# A minibinder against Rhodospirillum rubrum RecX

The target is the regulatory protein RecX from Rhodospirillum rubrum.

Target sequence: MATDYSQGRPVAKPVTPARLERIALFYLERFPASTEGLRRVLMRRVERSVRAHDTDRAQAATWVEAVLTRLQASGLLDDRVFAEGKARALFRRGDPPGLIRRALTARGVGTEAIDAALAEVLEHSEDPEHEAALAYCRRRRLGPFRLDPASRPANHRKDLAALARHGFSRAVALRVLDLDDDGAGGEGGLTITPSFWA

Starting binder: GKTKDEKLEILYDFILEKTGGDENSPPMIAMRILKKPLYQQPDMSPEEVLQKIKNFMKVMLTPEEYEELLKLLEA

The two are predicted to dock like this:
């Protein structure tokens, strides 16, 4: 029962290399992680130990790095595998490649692993930004995916702004919304046809 | 021959016994991490499964425990 008011959560014992490795493995059992993401998890536990037990922070940080290195050597921690999985999930959600790159960078993934992950996603799509824009509009019910046809022309400027905020180029946003270069609506809007299946 | 699942259970039980019966020891947690992706890839060959287990366990087991694992795999 967590009744200790000093930290808001019980930290029963100081960190050790063995304890940090167990924490890392339990985390990986539940969540995919980049090396930097897992470092942050382990360092949060180190900070609690420093506050509660006079743990030497610099020494504990060296233990964290040793754990990360061992997990990488075993193959249990691999930034390229993480990046490929995350990129694919974000792409299916409707994130354009540029937004995916920013998200992976924020998680500490190196440029080479990001480039490889995006190459994998692009290899399976002839027009990845357009495909992502369609997925985004479908998920957010924008443009041609608005249920009420009358609301489509009434909201074209709002929908264009939403696509721009999500990181799509103007050219792709206009195309998905069936708008000309001036932002004026086309007649009838986008029609769902068998050509989307070819 | 044995299915991939049957082989994994035999190896799981063997490693559990050799590492003292603690299901939450590092080798046992690693085995559970490995099993999740393998359940999701049913066309993975037995040789591929075995190699992934060896790679994980080489780091996770003591040298003595790893040698015992290799002897099991030869039988």
């Amino acid at each position: 029962m967590a009744t200790d008011y000093s930290q808001g959560r019980p930290v029963a014992k100081p960190v050790t290399p063995a304890r940090l490795e167990r924490i890392a493995l339990f985390y990986l059992e539940r969540f995919p992680a980049s090396t930097e993401g897992l470092r942050r998890v382990l360092m949060r536990r180190v900070e609690r130990s420093v506050r509660a037990h006079d743990t030497d922070r610099a020494q504990a940080a060296t233990w964290v790095e040793a754990v990360l290195t061992r997990l990488q050597a075993s193959g249990l921690l691999d930034d390229r595998v993480f990046a490929e999985g995350k990129a694919r999930a974000l792409f299916r959600r409707g994130d354009p490649p540029g937004l995916i790159r920013r998200a992976l960078t924020a998680r500490g993934v190196g440029t080479e692993a990001i480039d490889a992950a995006l190459a994998e996603v692009l290899e399976h799509s002839e027009d990845p930004e357009h495909e992502a824009a369609l997925a985004y509009c479908r998920r957010r019910r924008l443009g041609p995916f608005r249920l009420d046809p009358a609301s489509r022309p009434a909201n074209h400027r709002k929908d264009l702004a939403a696509l721009a905020r999500h990181g799509f180029s103007r050219a792709v946003a206009l195309r998905v919304l069936d708008l000309d270069d001036d932002g004026a609506g086309g007649e009838g809007g986008l029609t769902i046809t068998p050509s989307f299946w070819a | 021959g044995k299915t991939k699942d049957e082989k994994l259970e035999i190896l799981y039980d063997f490693i559990l016994e050799k590492t003292g019966g603690d299901e939450n020891s590092p080798p046992m947690i690693a085995m559970r991490i490995l099993k999740k992706p393998l359940y999701q890839q049913p066309d993975m060959s037995p040789e591929e499964v075995l190699q992934k287990i060896k790679n994980f366990m080489k780091v996770m087991l003591t040298p003595e425990e790893y040698e015992e694992l290799l002897k099991l795999l030869e039988a």

Every structure and every effect on binding described here is a computational prediction, not a measurement.

## Binder helix 2 around target E29

The first variant makes two mutations, N24I and I33N, in the starting design, which is the current lead. Binder N24, in a loop, rests against target F26, while I33, in helix 2, meets target L28, E29 and L76. The variant is predicted to be strongly affinity-lowering. It has no reliable bound position. A polar asparagine may suit the two target leucines poorly, but the effects of the mutations cannot be separated here.

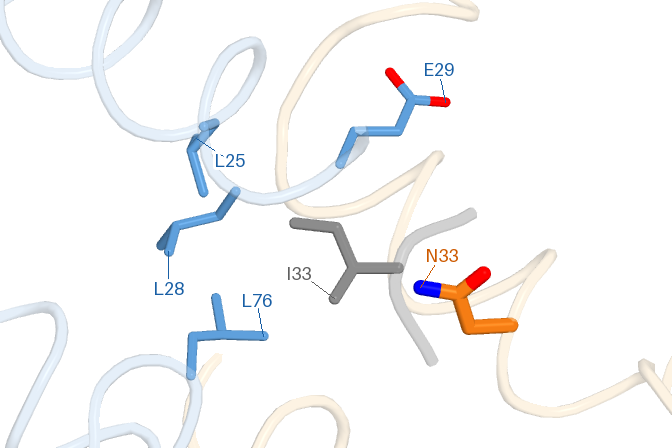
I33N, laid onto the earlier design's pose, with the old side chain in gray, the new one in orange and target L25, L28, E29 and L76 in blue. These views use one predicted model apiece and draw its polar contacts as dashes; a bond that most other predictions lack is treated as absent in the text.

R32Y replaces a helix 2 arginine that lies against target E29 and forms a salt bridge with it. In this binder, the mutation is expected to impair binding severely. The complex becomes uncertain, plausibly because tyrosine has no positive charge to pair with the glutamate.

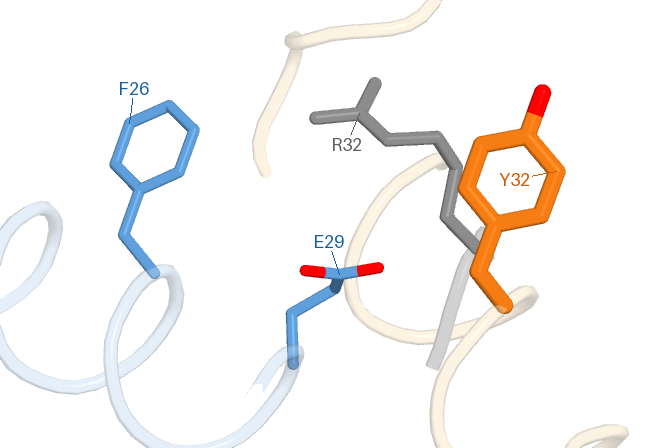
R32Y with target F26 and E29.

I33A shortens the binder side chain that touches target L28, E29 and L76. This binder should bind far less avidly than the current lead, by prediction. No dependable pose emerges. Alanine is nonpolar too, so the position probably needs bulk as well as hydrophobicity.

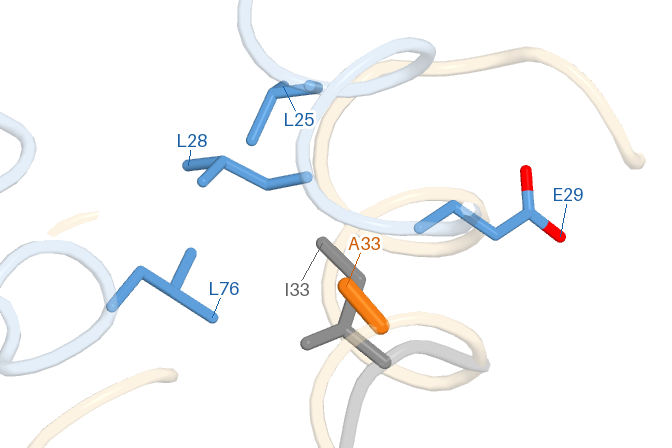
I33A with target L25, L28, E29 and L76.

R32Q puts a neutral amide in place of the binder's salt-bridge partner for target E29. The variant is computed to bind much worse. Its placement is unresolved, and the loss suggests that a long side chain able to donate hydrogen bonds is insufficient without the charge.

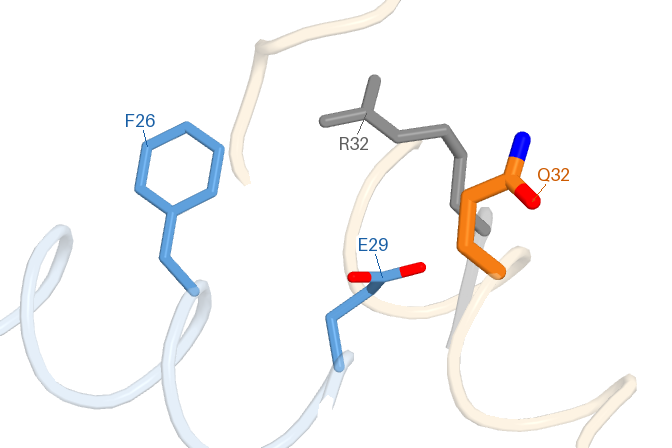
R32Q with target F26 and E29.

I29L and K36I come together in helix 2. Binder I29 sits against target L25, F26 and E29, and binder K36 hydrogen-bonds to the backbone of target E29. The pair is modelled as sharply affinity-lowering, with no trustworthy pose. An isoleucine side chain cannot make the lysine's hydrogen bond, and leucine branches differently from isoleucine, so either change could be responsible.

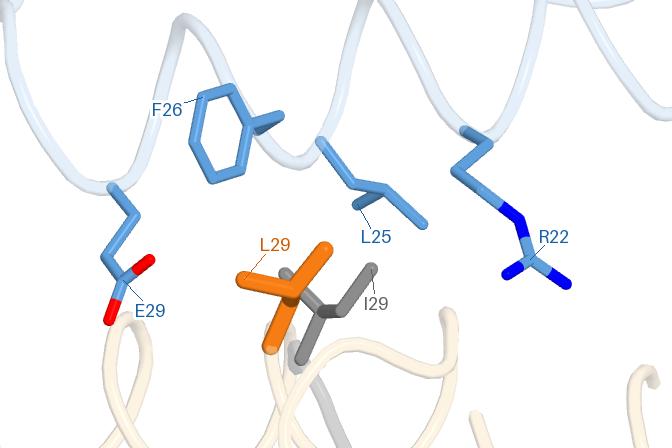
I29L with target R22, L25, F26 and E29.

R32S swaps the arginine that pairs with target E29 for a small polar residue. Introduced into this binder, it is predicted to weaken binding greatly. Its contacts cannot be assigned, but serine presumably lacks both the reach and the charge to engage the glutamate.

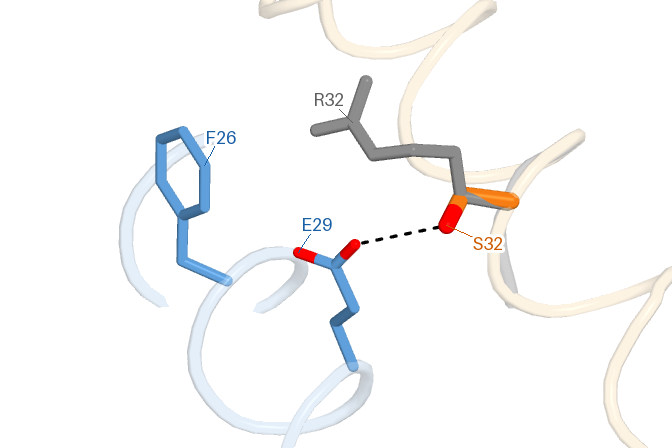
R32S with target F26 and E29.

## The early turns of helix 2 and target L25

P26E changes a binder proline that leans on target L25. The resulting binder is expected to bind less avidly than the current lead. Its bound arrangement is uncertain. A carboxylate may be unwelcome beside that leucine and the nearby acidic target E21.

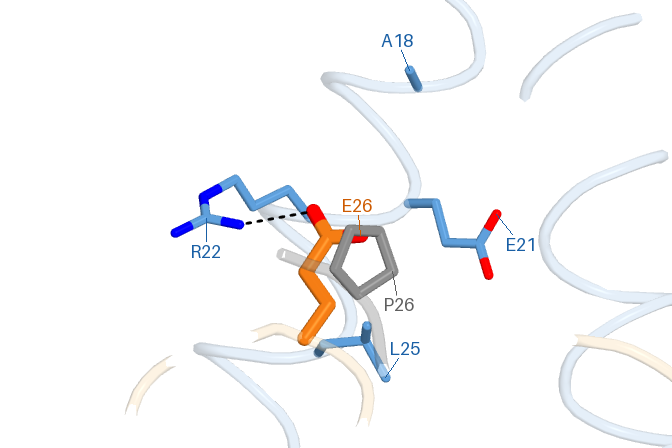
P26E with target A18, E21, R22 and L25.

P26Q and R32A replace both the proline on target L25 and the arginine on target E29. The variant is predicted to bind much worse and cannot be placed reliably. Given the other mutations at binder position 32, losing the salt bridge is a likely contributor, although neither change is tested alone.

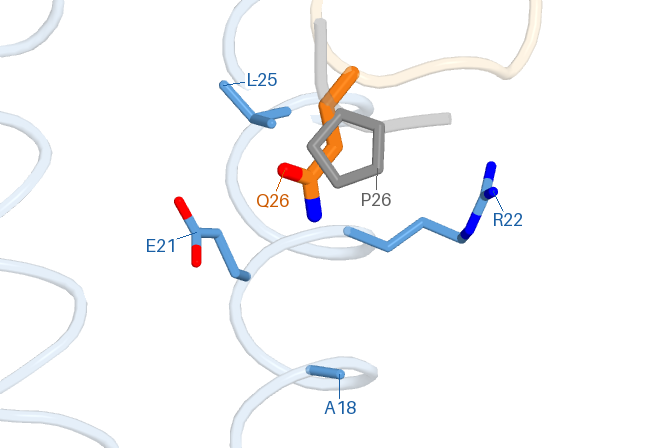
P26Q with target A18, E21, R22 and L25.

I29R introduces a charge where the binder's isoleucine touches target L25, F26 and E29. It is computed to be strongly affinity-lowering, so the starting design remains the current lead. No clear pose is found. Any attraction to target E29 apparently fails to make up for disturbing the fit against the leucine and phenylalanine.

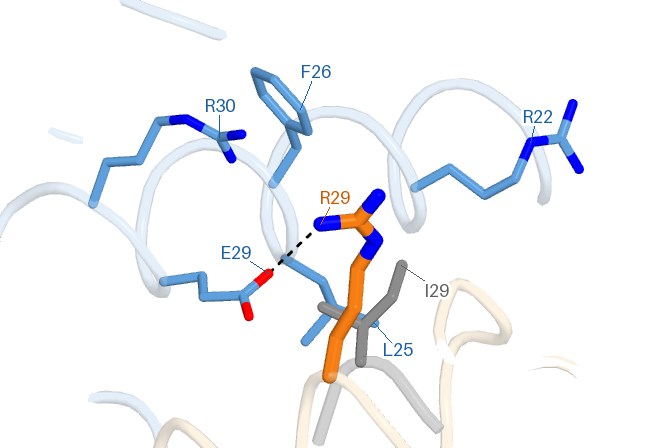
I29R with target R22, L25, F26, E29 and R30.

## The middle of helix 2, facing target E29 and L76

A30G removes a helix 2 methyl group that only grazes target L76. In this binder, the mutation is predicted to improve binding, and it is carried forward in the current lead. G30 is still in marginal contact with that leucine, and the gains lie elsewhere: binder L38 now meets target P32 and V81, and binder Y39 hydrogen-bonds to the backbone of target L76. Glycine usually destabilizes a helix, but here it may let the binder settle differently. The local contact alone does not explain the gain.

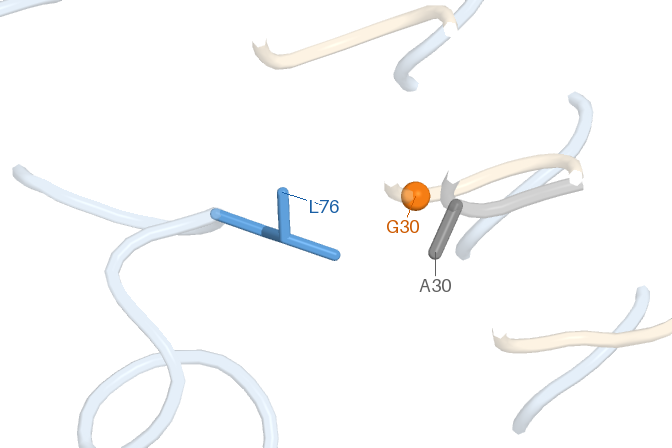
A30G with target L76.

I29F places an aromatic ring where the binder's isoleucine meets target L25, F26 and E29. This binder is expected to bind far less avidly than the current lead. It has no credible docked position. Since phenylalanine is also hydrophobic, the site probably selects for size and shape.

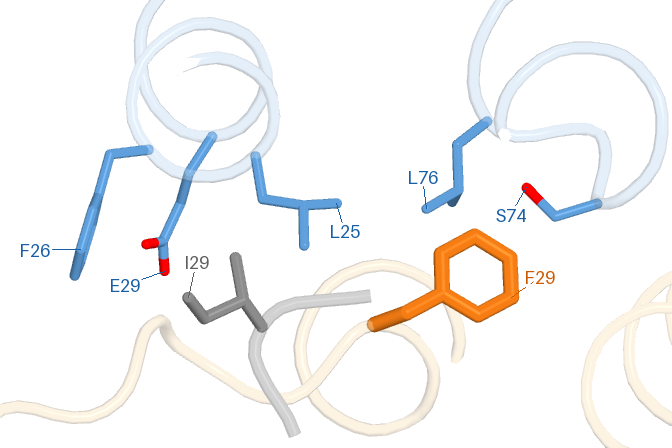
I29F, laid onto the earlier design's pose, with target L25, F26, E29, S74 and L76.

R32V exchanges the arginine bridging to target E29 for a short, branched side chain. The variant is modelled to bind worse. V32 scarcely reaches the glutamate, which supports the inference that this binder position needs length and positive charge.

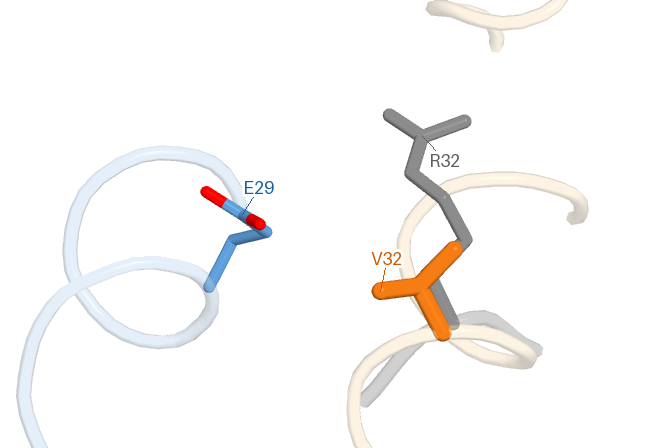
R32V with target E29.

## The two ends of helix 2

P37K replaces a proline late in helix 2 that has no consistent contact with the target. The variant is predicted to be affinity-enhancing and becomes the current lead, carrying A30G and P37K. Binder K37 lies against target L76, and binder I33 now reaches target L25. Meanwhile, binder P26, L34 and L38 lose their packing against target L25, L76 and P32, respectively. The benefit may come from lysine's aliphatic stem, from removing a proline within a helix, or both.

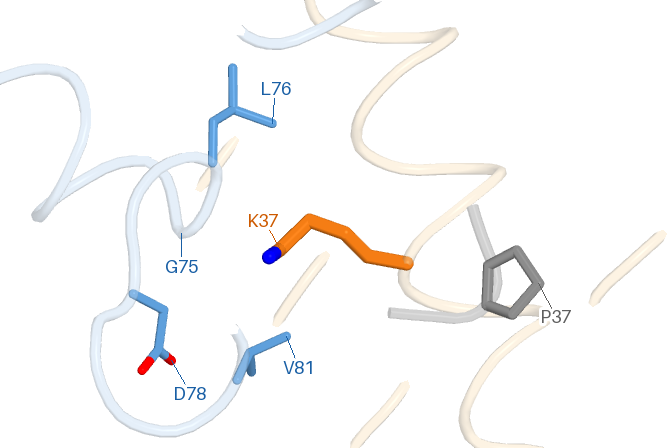
P37K, with the old binder laid onto the new pose, beside target G75, L76, D78 and V81.

P26L enlarges a binder residue that now only brushes target R22 and L25. The mutation is computed to have little effect on binding and is not kept. Binder L26 does settle against target E21, R22 and L25, so the added contact brings no evident benefit.

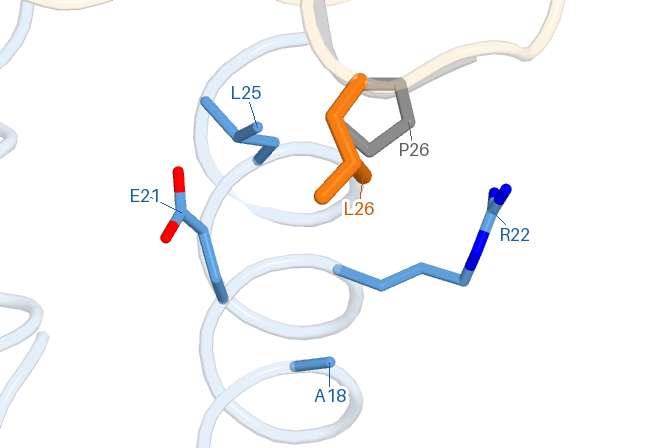
P26L with target A18, E21, R22 and L25.

P26M and K37V together replace the proline skimming target R22 and L25 and the lysine resting on target L76. This binder is expected to bind more avidly than the current lead and takes its place, retaining A30G. Binder M26 lies across target E21, R22 and L25, and V37 meets target V81. Binder L34 regains target L76 and binder Q40 gains contact with target V81, while the backbone hydrogen bond between binder N24 and target R22 is lost. Better nonpolar packing at either end could be the reason. Neither mutation is isolated, and leucine at position 26 reaches the same residues without a gain.

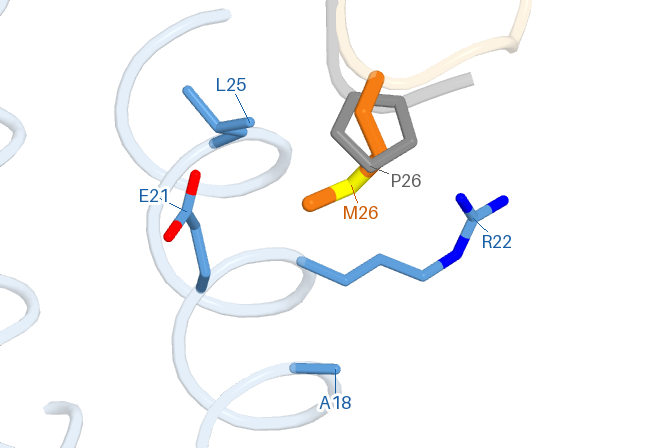
P26M with target A18, E21, R22 and L25.

V37L and Q41R alter two binder residues that touch target V81, one in helix 2 and one in the following loop. The variant is predicted to bind about as well, and the current lead stands. Binder L37 shifts to target L76, and R41 makes only glancing contact with target E84. Binder N24 recovers its backbone hydrogen bond to target R22, but binder L34 and Q40 no longer pack against target L76 and V81, respectively. These gains and losses may cancel.

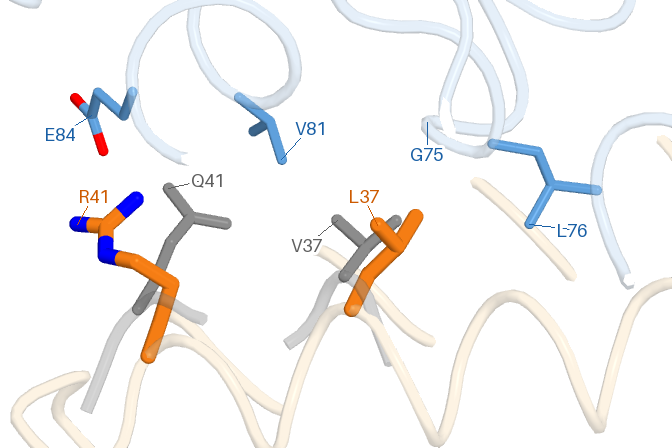
V37L and Q41R with target G75, L76, V81 and E84.

## The interface as a whole

The best design carries P26M, A30G and P37V relative to the start. It is predicted to bind far better than the starting binder, and its interface is modelled with confidence.

Final binder: GKTKDEKLEILYDFILEKTGGDENSMPMIGMRILKKVLYQQPDMSPEEVLQKIKNFMKVMLTPEEYEELLKLLEA

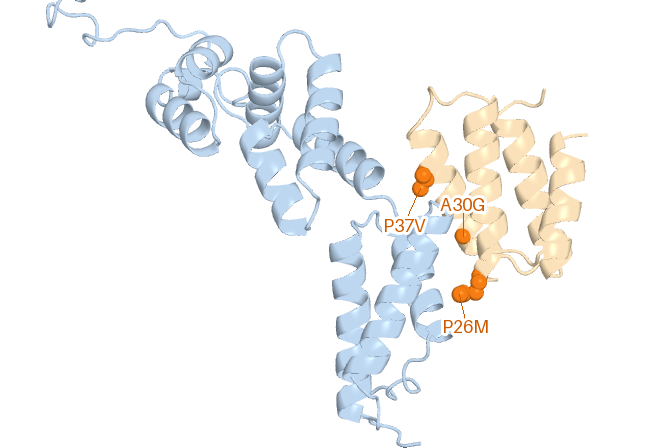
The final complex, with the target in pale blue, the binder in pale orange and the side chains that differ from the start as orange spheres.

The predictions favor a binder that lays helix 2 across the nonpolar surface of target L25, F26, L28 and L76 while pairing with target E29. Binder I29, R32 and I33 appear to carry this interface. Position 29 favors isoleucine over a charged arginine or a bulky phenylalanine, and position 33 needs more hydrophobic volume than alanine offers. Position 32 favors the salt-bridging arginine over every neutral replacement tried. Binder K36 is worth keeping for its hydrogen bond to the backbone of target E29, although it is changed only in a pair. In helix 3, binder F56 touches target L76 and binder V59 touches target R70, A73 and S74, but neither is varied.

The predicted room for improvement lies around that core. Binder position 30 favors glycine over alanine. Position 37 does better when proline gives way to a side chain with aliphatic surface for target L76 or V81. Position 26 accepts methionine or leucine against target E21, R22 and L25, while glutamate is best avoided there.